Biochemist: The target is a DUF4488 domain-containing protein: MFKKRSKAIALLLLVASFQACTTQKLSLKANKPFVGIWQNVKEKGSFITYTEDGHFYNSYKEGDSQVITHSGHYKVIGDGAYLLDITYELPNRKYALKDRQYINHYVFGKDMKSVKLSGVVYSKSGPDTLKWEESMVKVKSF

The starting design is a 65-residue minibinder: VKVIAFPGFDERALEVFERIAEIIAGIPVDDEPFDDDAEDDPDDPRAGMARLRRDFRRSDRQLRR

Co-folded model of the target and the binder:
């Protein structure tokens, strides 16, 4: 009879399902501090939006419109960093965004309503990099 | 509110962002950006994102005339 093997297989499937569920919950927990709409402190018309499912959108206000500059996916990797996989960019002359993976560094403020972000951006041509740092304030939670 | 995206932006992502943009439209924005006249120090990262955004705005104005 196959009762022992069926129970062992069912137990392995149960353990695997529990591990997958726990991993998904930890991933969602890591994203939660970012989820929302963030406004740039120095340039109030500039926004970053992070969604719980791991998408991001950078945009700026121009008149009554929102212009998307770049977007794609983000994944918090711990230790004050997240990966940024840029799948869309607005035309630009100097900087390579689309089809690149970047690492952004972050330091949250004490209330988790502010963040300092930093990183680098590669040039489209040549070896030059753009070092950047900016502060954001969360203006909407989801 | 109108969302401006260059051709090739994902249609599902656009639908999502259109809802986000309606929320953003209600958020106060100052009339004057702080970055217009920043002297660029190539070693100062605080000016880096201003450079990037100026390049986007310059390119966008050329596309729209």
């Amino acid at each position: 009879m196959f009762k022992k093997r069926s129970k062992a297989i069912a137990l392995l499937l149960l353990v695997a399902s529990f591990q997958a569920c726990t991993t998904q919950k930890l991933s969602l927990k890591a994203n939660k501090p970012f989820v929302g709409i963030w406004q740039n402190v120095k340039e109030k018309g500039s926004f970053i939006t992070y969604t719980e499912d791991g998408h991001f959108y950078n945009s700026y206000k121009e008149g009554d419109s929102q212009v998307i500059t770049h977007s794609g996916h983000y994944k918090v990797i711990g230790d004050g960093a997240y990966l940024l996989d840029i799948t869309y960019e607005l035309p630009n002359r100097k900087y390579a965004l689309k089809d690149r993976q970047y690492i952004n560094h972050y330091v949250f403020g004490k209330d988790m309503k502010s963040v300092k972000l930093s990183g680098v951006v590669y040039s489209k041509s040549g070896p030059d990099t753009l070092k950047w740092e900016e502060s954001m304030v969360k203006v909407k939670s989801f | 509110v109108k969302v401006i995206a260059f051709p090739g932006f994902d249609e599902r992502a656009l639908e999502v962002f259109e809802r986000i943009a309606e929320i953003i439209a209600g958020i106060p924005v100052d009339d004057e950006p702080f970055d217009d006249d920043a002297e660029d120090d190539p070693d100062d990262p605080r000016a880096g994102m201003a450079r990037l955004r100026r390049d986007f705005r310059r390119s966008d104005r050329q596309l729209r005339r």

How do they fit together?

Structural biologist: All the structures and binding outcomes here are computed, not measured. The binder's opening strand pairs with the target's backbone at Gln66 and Ile68. Its first helix lies across target strands bearing Ile37, Phe47 and Tyr57. A long loop leads to its second helix, which meets the target's Glu43, Glu134 and the loop from Leu90 to Leu97.

Biochemist: The binder's strand residue Ile4 rests on target Ser65 and Val67, and its loop residue Asp30 on target Lys44. Is binding preserved in the I4F+D30Y variant?

Structural biologist: Yes, it is predicted to be essentially preserved, and the starting design stays. Phe4 meets target Val67 and Leu90, while Tyr30 keeps the lysine contact. The strand pairing survives, probably because it relies on backbone hydrogen bonds.

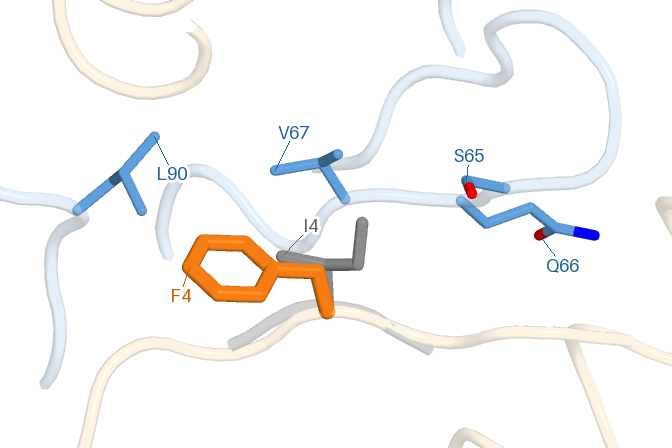
I4F beside target Ser65, Gln66, Val67 and Leu90, with the old side chain gray, the new one orange and target residues blue. Here and below, any dashes link polar atoms that lie close in one sampled model; the description keeps to bonds found in a majority of the models.

Biochemist: The binder's loop residue Pro33 has no lasting contact. In its second helix, Arg53 forms salt bridges with target Glu43 and Glu134, and Asp55 hydrogen-bonds to the target backbone at Arg93 and Lys94. Is P33R+R53N+D55T a stronger binder?

Structural biologist: No, it is expected to bind about as well, so it isn't kept. Arg33 grazes target Gly45, Asn53 hydrogen-bonds to target Ser46, and Thr55 leans on target Tyr95. New hydrogen bonding may offset the lost salt bridges.

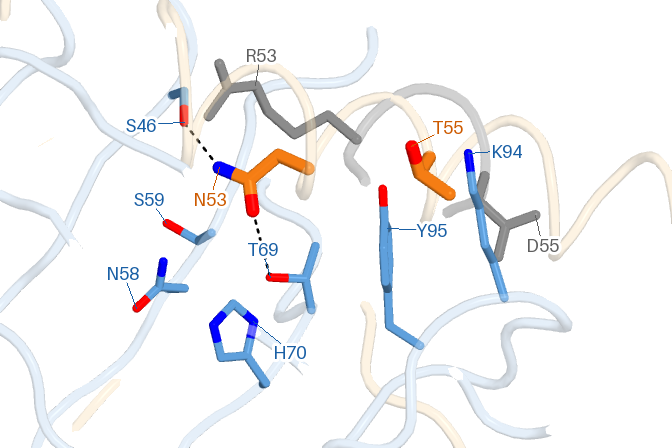
R53N+D55T near target Ser46, Lys94 and Tyr95.

Biochemist: The binder's loop residue Arg46 only brushes target Lys42 and Glu133, while Asp55 has those backbone bonds. In what direction, if any, would R46E+D55E move binding?

Structural biologist: Upward, by prediction, making this the best design so far. Glu46 forms a salt bridge with target Lys42, despite lying near target Glu133, and Glu55 forms one with target Arg93. Better charge pairing is a plausible reason, though neither edit can be credited alone.

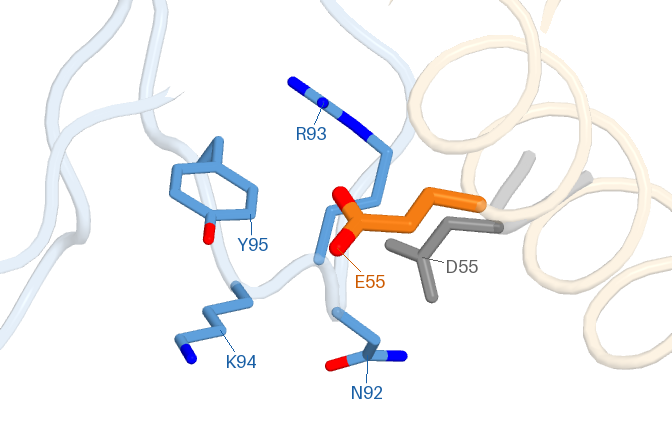
D55E beside target Asn92, Arg93, Lys94 and Tyr95.

Biochemist: Phe9, in the binder's first loop, nestles against target Tyr57, Ile68 and Tyr88. Would F9Q hurt how this binder sticks?

Structural biologist: Yes, it's predicted to hurt. Gln9 hydrogen-bonds to target Ser71 but keeps only Tyr88 of those three partners. One polar bond apparently cannot replace a ring covering a hydrophobic patch.

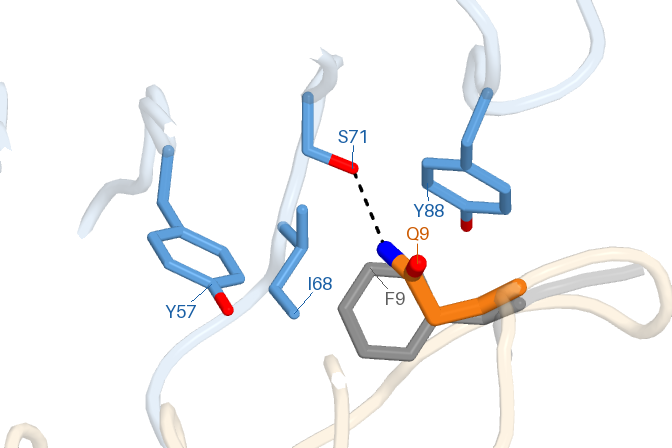
F9Q among target Tyr57, Ile68, Ser71 and Tyr88.

Biochemist: Arg51, in the second helix, lies against target Tyr95 and Leu130, near the like-charged Lys94. Is binding preserved with R51G?

Structural biologist: No, predicted binding is reduced. Gly51 makes no lasting contact. The lost packing, and glycine's tendency to loosen helices, probably outweigh any relief from repulsion.

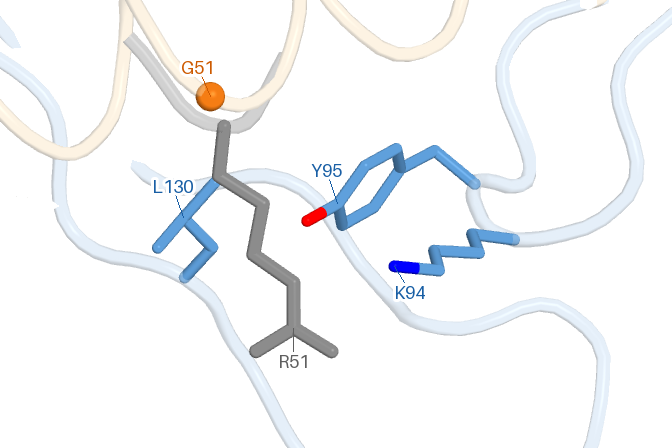
R51G near target Lys94, Tyr95 and Leu130.

Biochemist: The binder's Phe9 covers that hydrophobic patch, and Met49 in its second helix touches target Trp132, Glu133 and Glu134. Is F9V+M49Y a stronger binder?

Structural biologist: No, it's modelled as weaker. Tyr49 adds a hydrogen bond to target Glu134, but Val9 reaches only target Tyr88. The resemblance to F9Q suggests the missing ring matters, although M49Y may contribute.

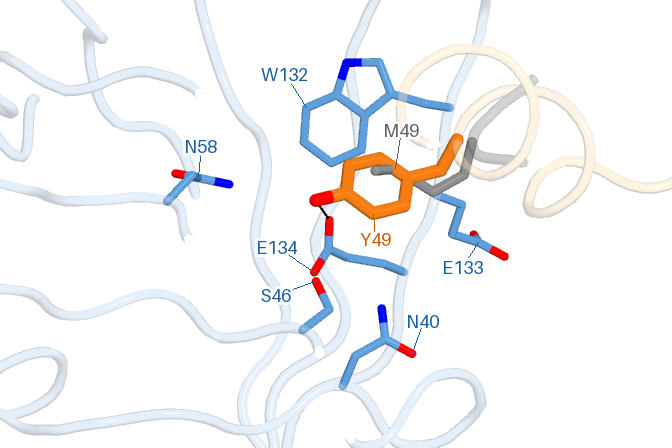
M49Y with target Trp132, Glu133 and Glu134.

Biochemist: Val16, in the first helix, just grazes target Tyr57. Which way, if any, would V16T move binding?

Structural biologist: Neither way; the prediction stays put, and the edit isn't kept. Thr16 grazes the same ring. A similarly shaped side chain at the interface's edge presumably changes little.

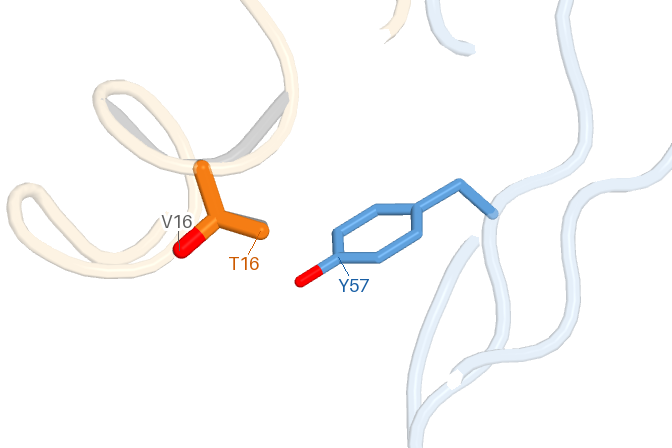
V16T beside target Tyr57.

Biochemist: Ala5, just past the binder's strand, lightly touches target Ile68 and Tyr88. Would A5F hurt?

Structural biologist: Yes, it's expected to weaken binding. Phe5 only skims target Tyr88, so the bulk brings little packing. Some distant contacts shift, but the local ones don't explain the decline.

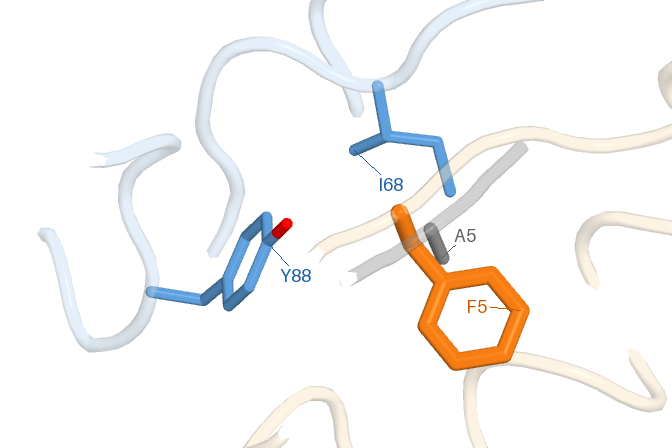
A5F near target Ile68 and Tyr88.

Biochemist: The binder's loop residue Phe34 touches target Glu43. In its second helix, Arg57 forms a salt bridge with that glutamate, and Asp60 hydrogen-bonds to target Tyr60 near Glu62. Is binding preserved in F34H+R57G+D60S?

Structural biologist: No, computed binding is reduced. Ser60 gains a hydrogen bond to target Glu62, but His34 hardly reaches target Glu43 and Gly57 loses the salt bridge. A looser hold on that glutamate, or glycine in the helix, could be responsible.

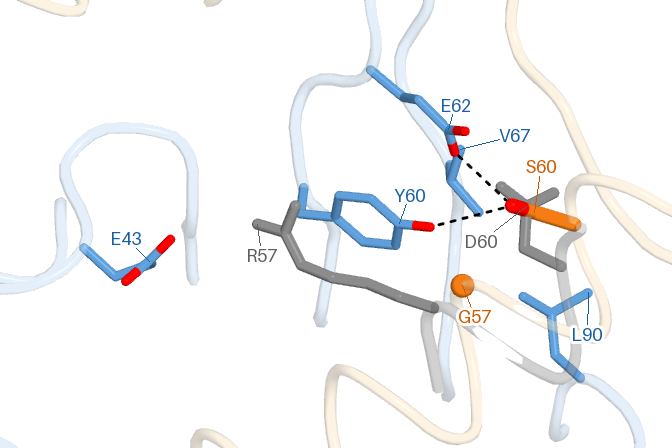
R57G+D60S near target Glu43, Tyr60, Glu62 and Val67.

Biochemist: Along that helix, Glu55 pairs with target Arg93, Asp60 touches target Tyr60 and Val67, and Arg64 brushes target Glu62. Is E55L+D60E+R64E stronger?

Structural biologist: No, it's predicted to be weaker. Leu55 trades the salt bridge for contact with target Tyr95, Glu60 remains near target Glu62, and Glu64 has no steady partner. The lost bridge and the extra negative charge near a target glutamate may both count.

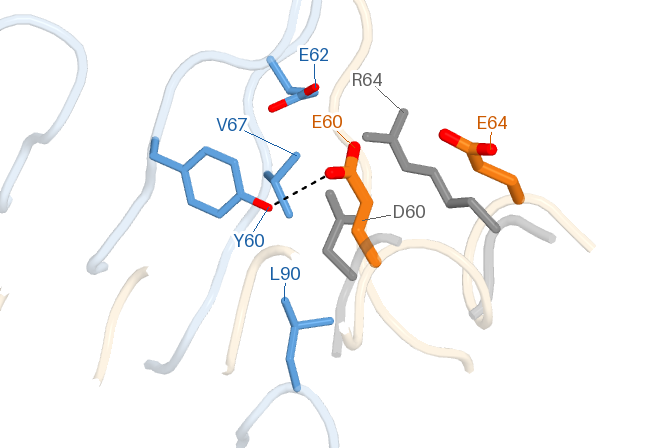
D60E+R64E with target Tyr60, Glu62, Val67 and Leu90.

Biochemist: The binder's loop residue Phe6 touches target Leu90 and makes a backbone hydrogen bond to target Tyr88. Met49 lies along target Trp132 to Glu134, and Glu55 pairs with target Arg93. In what direction would F6Y+M49G+E55D move binding?

Structural biologist: Upward in the predictions, so this becomes the best design so far. Tyr6 keeps the same contacts, and Gly49 only skims the target. The restored Asp55 retains the salt bridge and adds hydrogen bonds to the target backbone at Lys94 and Tyr95. The shorter acid may suit that loop in this setting, but the three effects can't be separated.

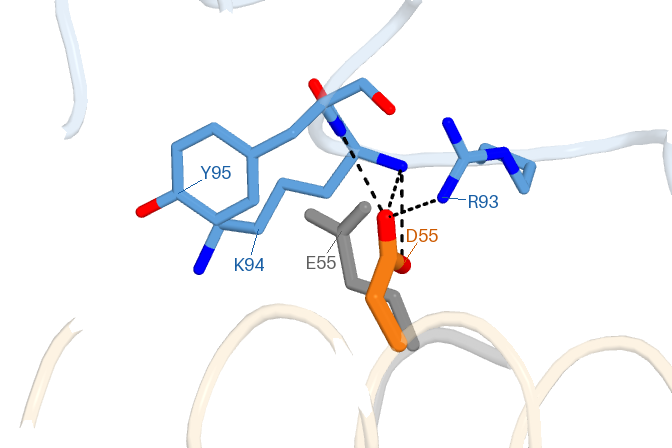
E55D beside target Arg93, Lys94 and Tyr95.

Biochemist: The binder's Val16 still grazes target Tyr57, while its Arg57 pairs with target Glu43 and leans on target Tyr60. Would V16F+R57D hurt?

Structural biologist: Yes, it's predicted to hurt. Phe16 gains packing against target Thr51 and Tyr57, but Asp57 loses the salt bridge. As in the variant containing R57G, removing that positive charge is a likely cost.

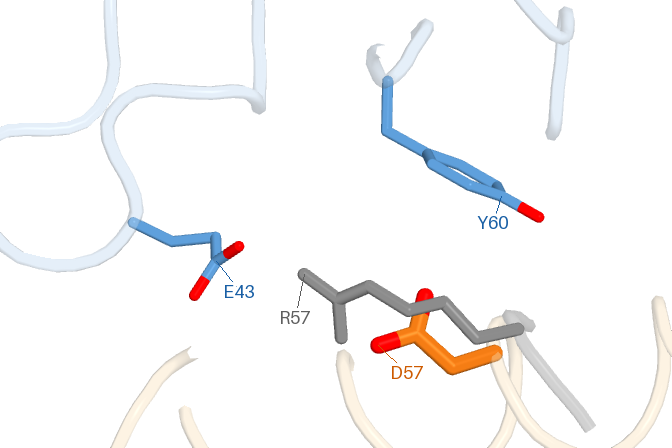
R57D near target Glu43 and Tyr60.

Biochemist: Leu52, in the second helix, sits against target Val121 and Trp132. Is binding preserved with L52I?

Structural biologist: Yes, essentially preserved as modelled, and leucine stays. Ile52 keeps both partners and adds target Leu130, so this hydrophobic spot seems to accept either shape.

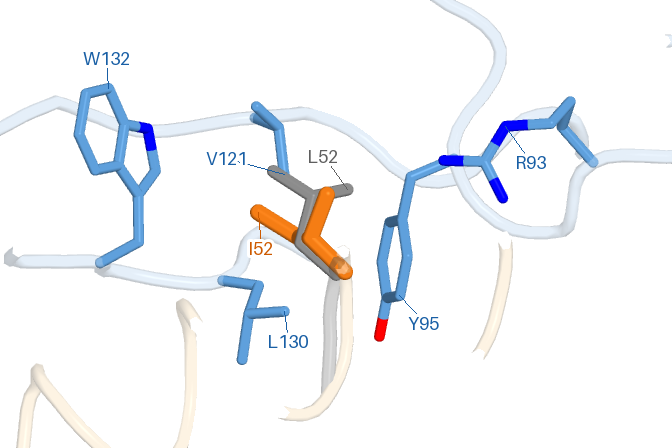
L52I among target Tyr95, Val121, Leu130 and Trp132.

Biochemist: The binder's Val16 has only its glancing contact. Its loop residue Pro45 rests on target Trp132 and shares a backbone hydrogen bond with target Glu133. Phe56, in its second helix, meets target Thr69, His70, Leu90 and Arg93. Is V16L+P45E+F56H stronger?

Structural biologist: No, it's predicted to be far weaker, and the binder shifts position. Leu16 stays peripheral, Glu45 merely brushes target Leu130, and His56 has no lasting contact. Losing both the phenylalanine's packing and the proline's restraint on the loop could explain so large a drop.

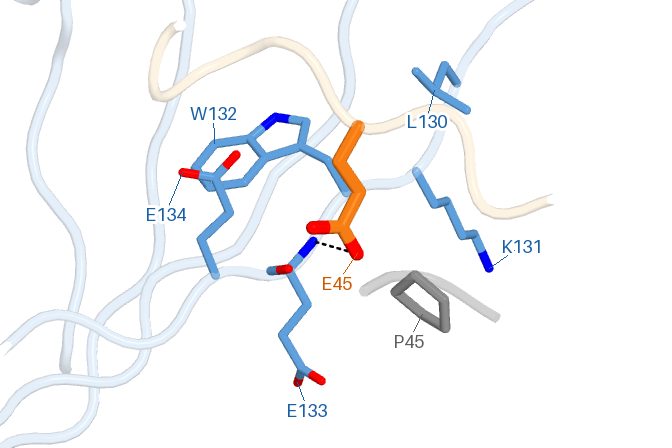
P45E near target Leu130 to Glu134, with the old binder overlaid on the new pose.

Biochemist: Arg64, near the binder's end, lightly touches target Glu62 and Val67. Which way, if any, would R64A move binding?

Structural biologist: Downward, according to the prediction. Ala64 has no steady contact. Little packing is lost, so longer-range attraction to target Glu62 may be what the arginine supplies.

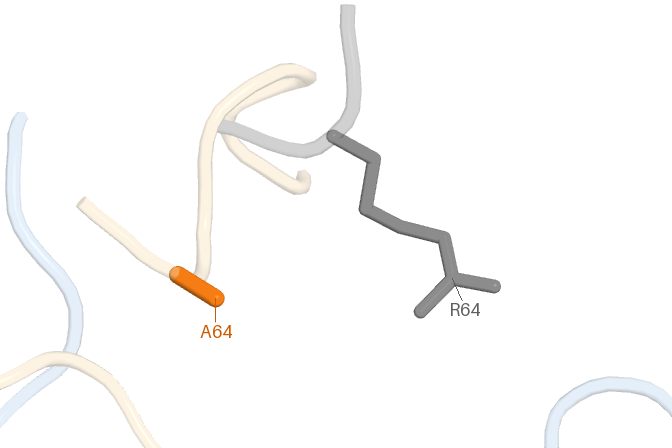
R64A, with the old binder overlaid on the new pose and no target residue close enough to draw.

Biochemist: Ala13, in the first helix, just reaches target Tyr57. Would A13F hurt?

Structural biologist: No, likely no real effect on predicted binding, so alanine stays. Phe13 settles against target His55 and Tyr57. There seems to be room for a ring, but extra contact needn't bring a gain.

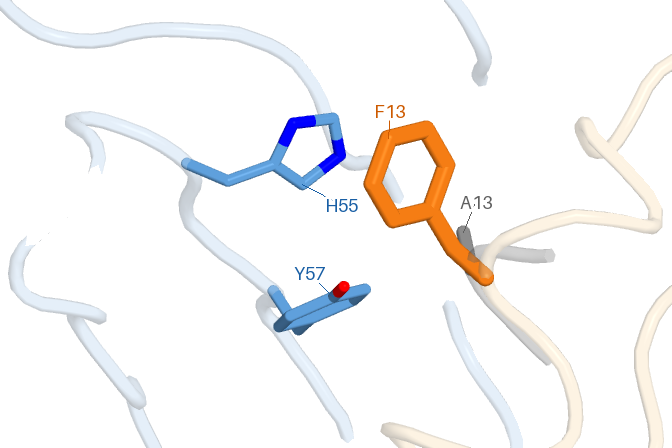
A13F beside target His55 and Tyr57.

Biochemist: The binder's Pro33 has no steady partner, Pro45 holds target Trp132 and Glu133, and Arg64 brushes target Glu62 and Val67. Is binding preserved in P33Y+P45Y+R64N?

Structural biologist: No, it's predicted to fall sharply. Tyr33 grazes target Lys44, while Tyr45 and Asn64 make no lasting contact. The binder's Glu46 also loses its bridge to target Lys42, as in the variant containing P45E. That hints that Pro45 organizes the loop, though neither variant isolates it.

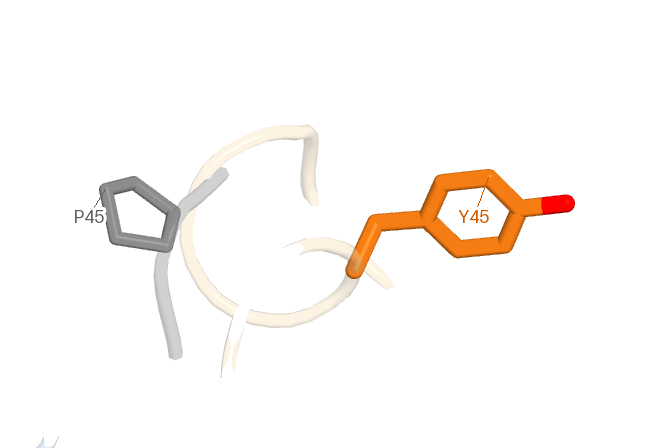
P45Y, with the old binder overlaid on the new pose and no target residue close enough to draw.

Biochemist: Phe17, in the first helix, covers target Tyr57, Ser59 and Ile68, and the binder's Arg53 bridges target Glu43 and Glu134. Is F17L+R53N stronger?

Structural biologist: No, it's modelled as far weaker. Leu17 loses target Ser59, and Asn53 replaces both salt bridges with hydrogen bonds. Since the earlier variant containing R53N holds level, suspicion falls on F17L, but the accompanying edits differ and both could contribute.

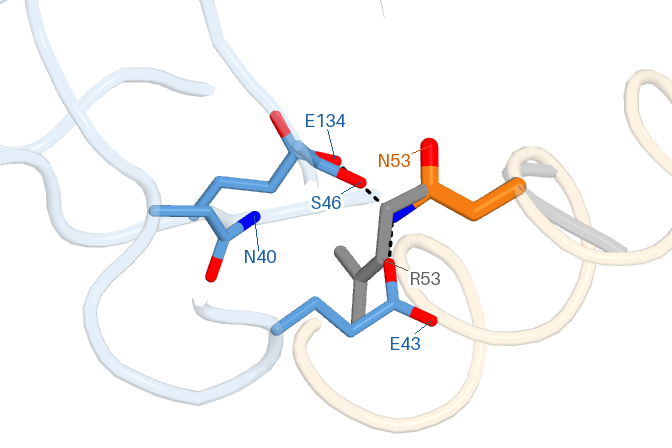
R53N among target Asn40, Glu43, Ser46 and Glu134.

Biochemist: Asp40, in the binder's long loop, has no lasting target contact. In what direction, if any, would D40I move binding?

Structural biologist: Upward, by prediction, and the edit is kept. Ile40 has no steady partner either, but nearby contacts change. The binder's Asp44 gains a salt bridge to target Lys42, and Glu46 settles against target Lys42 and Glu134, while Pro45 lets go of target Trp132 and Glu133. The benefit is probably indirect, through the loop's shape.

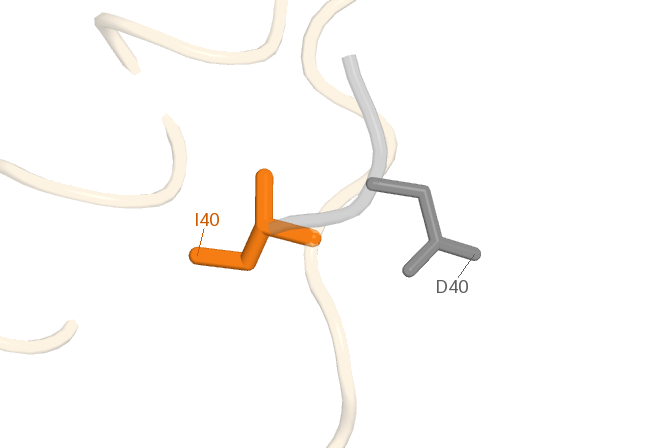
D40I, with the old binder overlaid on the new pose and no target residue close enough to draw.

Biochemist: Which design is best overall?

Structural biologist: The one carrying F6Y+D40I+R46E+M49G, with position 55 back at aspartate. It ranks far above the start in predicted binding, and its interface is modelled with confidence: VKVIAYPGFDERALEVFERIAEIIAGIPVDDEPFDDDAEIDPDDPEAGGARLRRDFRRSDRQLRR

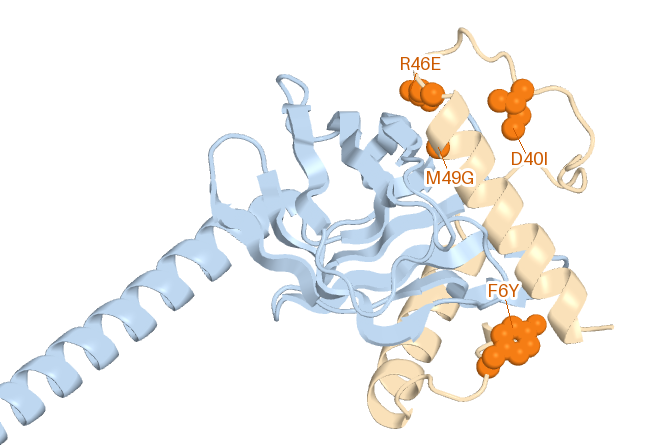
The final complex, with the target pale blue, the binder pale orange and side chains that differ from the start as orange spheres.

Biochemist: So what does this target want from a binder?

Structural biologist: The predictions favor a strand paired with target Gln66 and Ile68, with hydrophobic cover alongside: binder Phe9, and probably Phe17, over target Tyr57 and Ile68. The binder's Ile20, Ile23, Ile24 and Ile27 extend that surface, though no variant tests them. In the second helix, the favored pattern is leucine or isoleucine at 52, arginine at 51 and, on evidence from combined edits, phenylalanine at 56.

They also favor locally matched charges: binder Arg53, Arg57 and Arg64 facing target Glu43, Glu134 and Glu62, and binder Asp44 and Glu46 facing target Lys42. The long loop does best with isoleucine at 40 and apparently proline at 45, likely for shape. The changes to avoid are smaller or polar replacements for those phenylalanines, loss of Pro45, and removal of the arginines at 51, 57 or 64. Added rings at binder positions 4, 5, 13, 16 and 30 bring no predicted gain in the variants that carry them.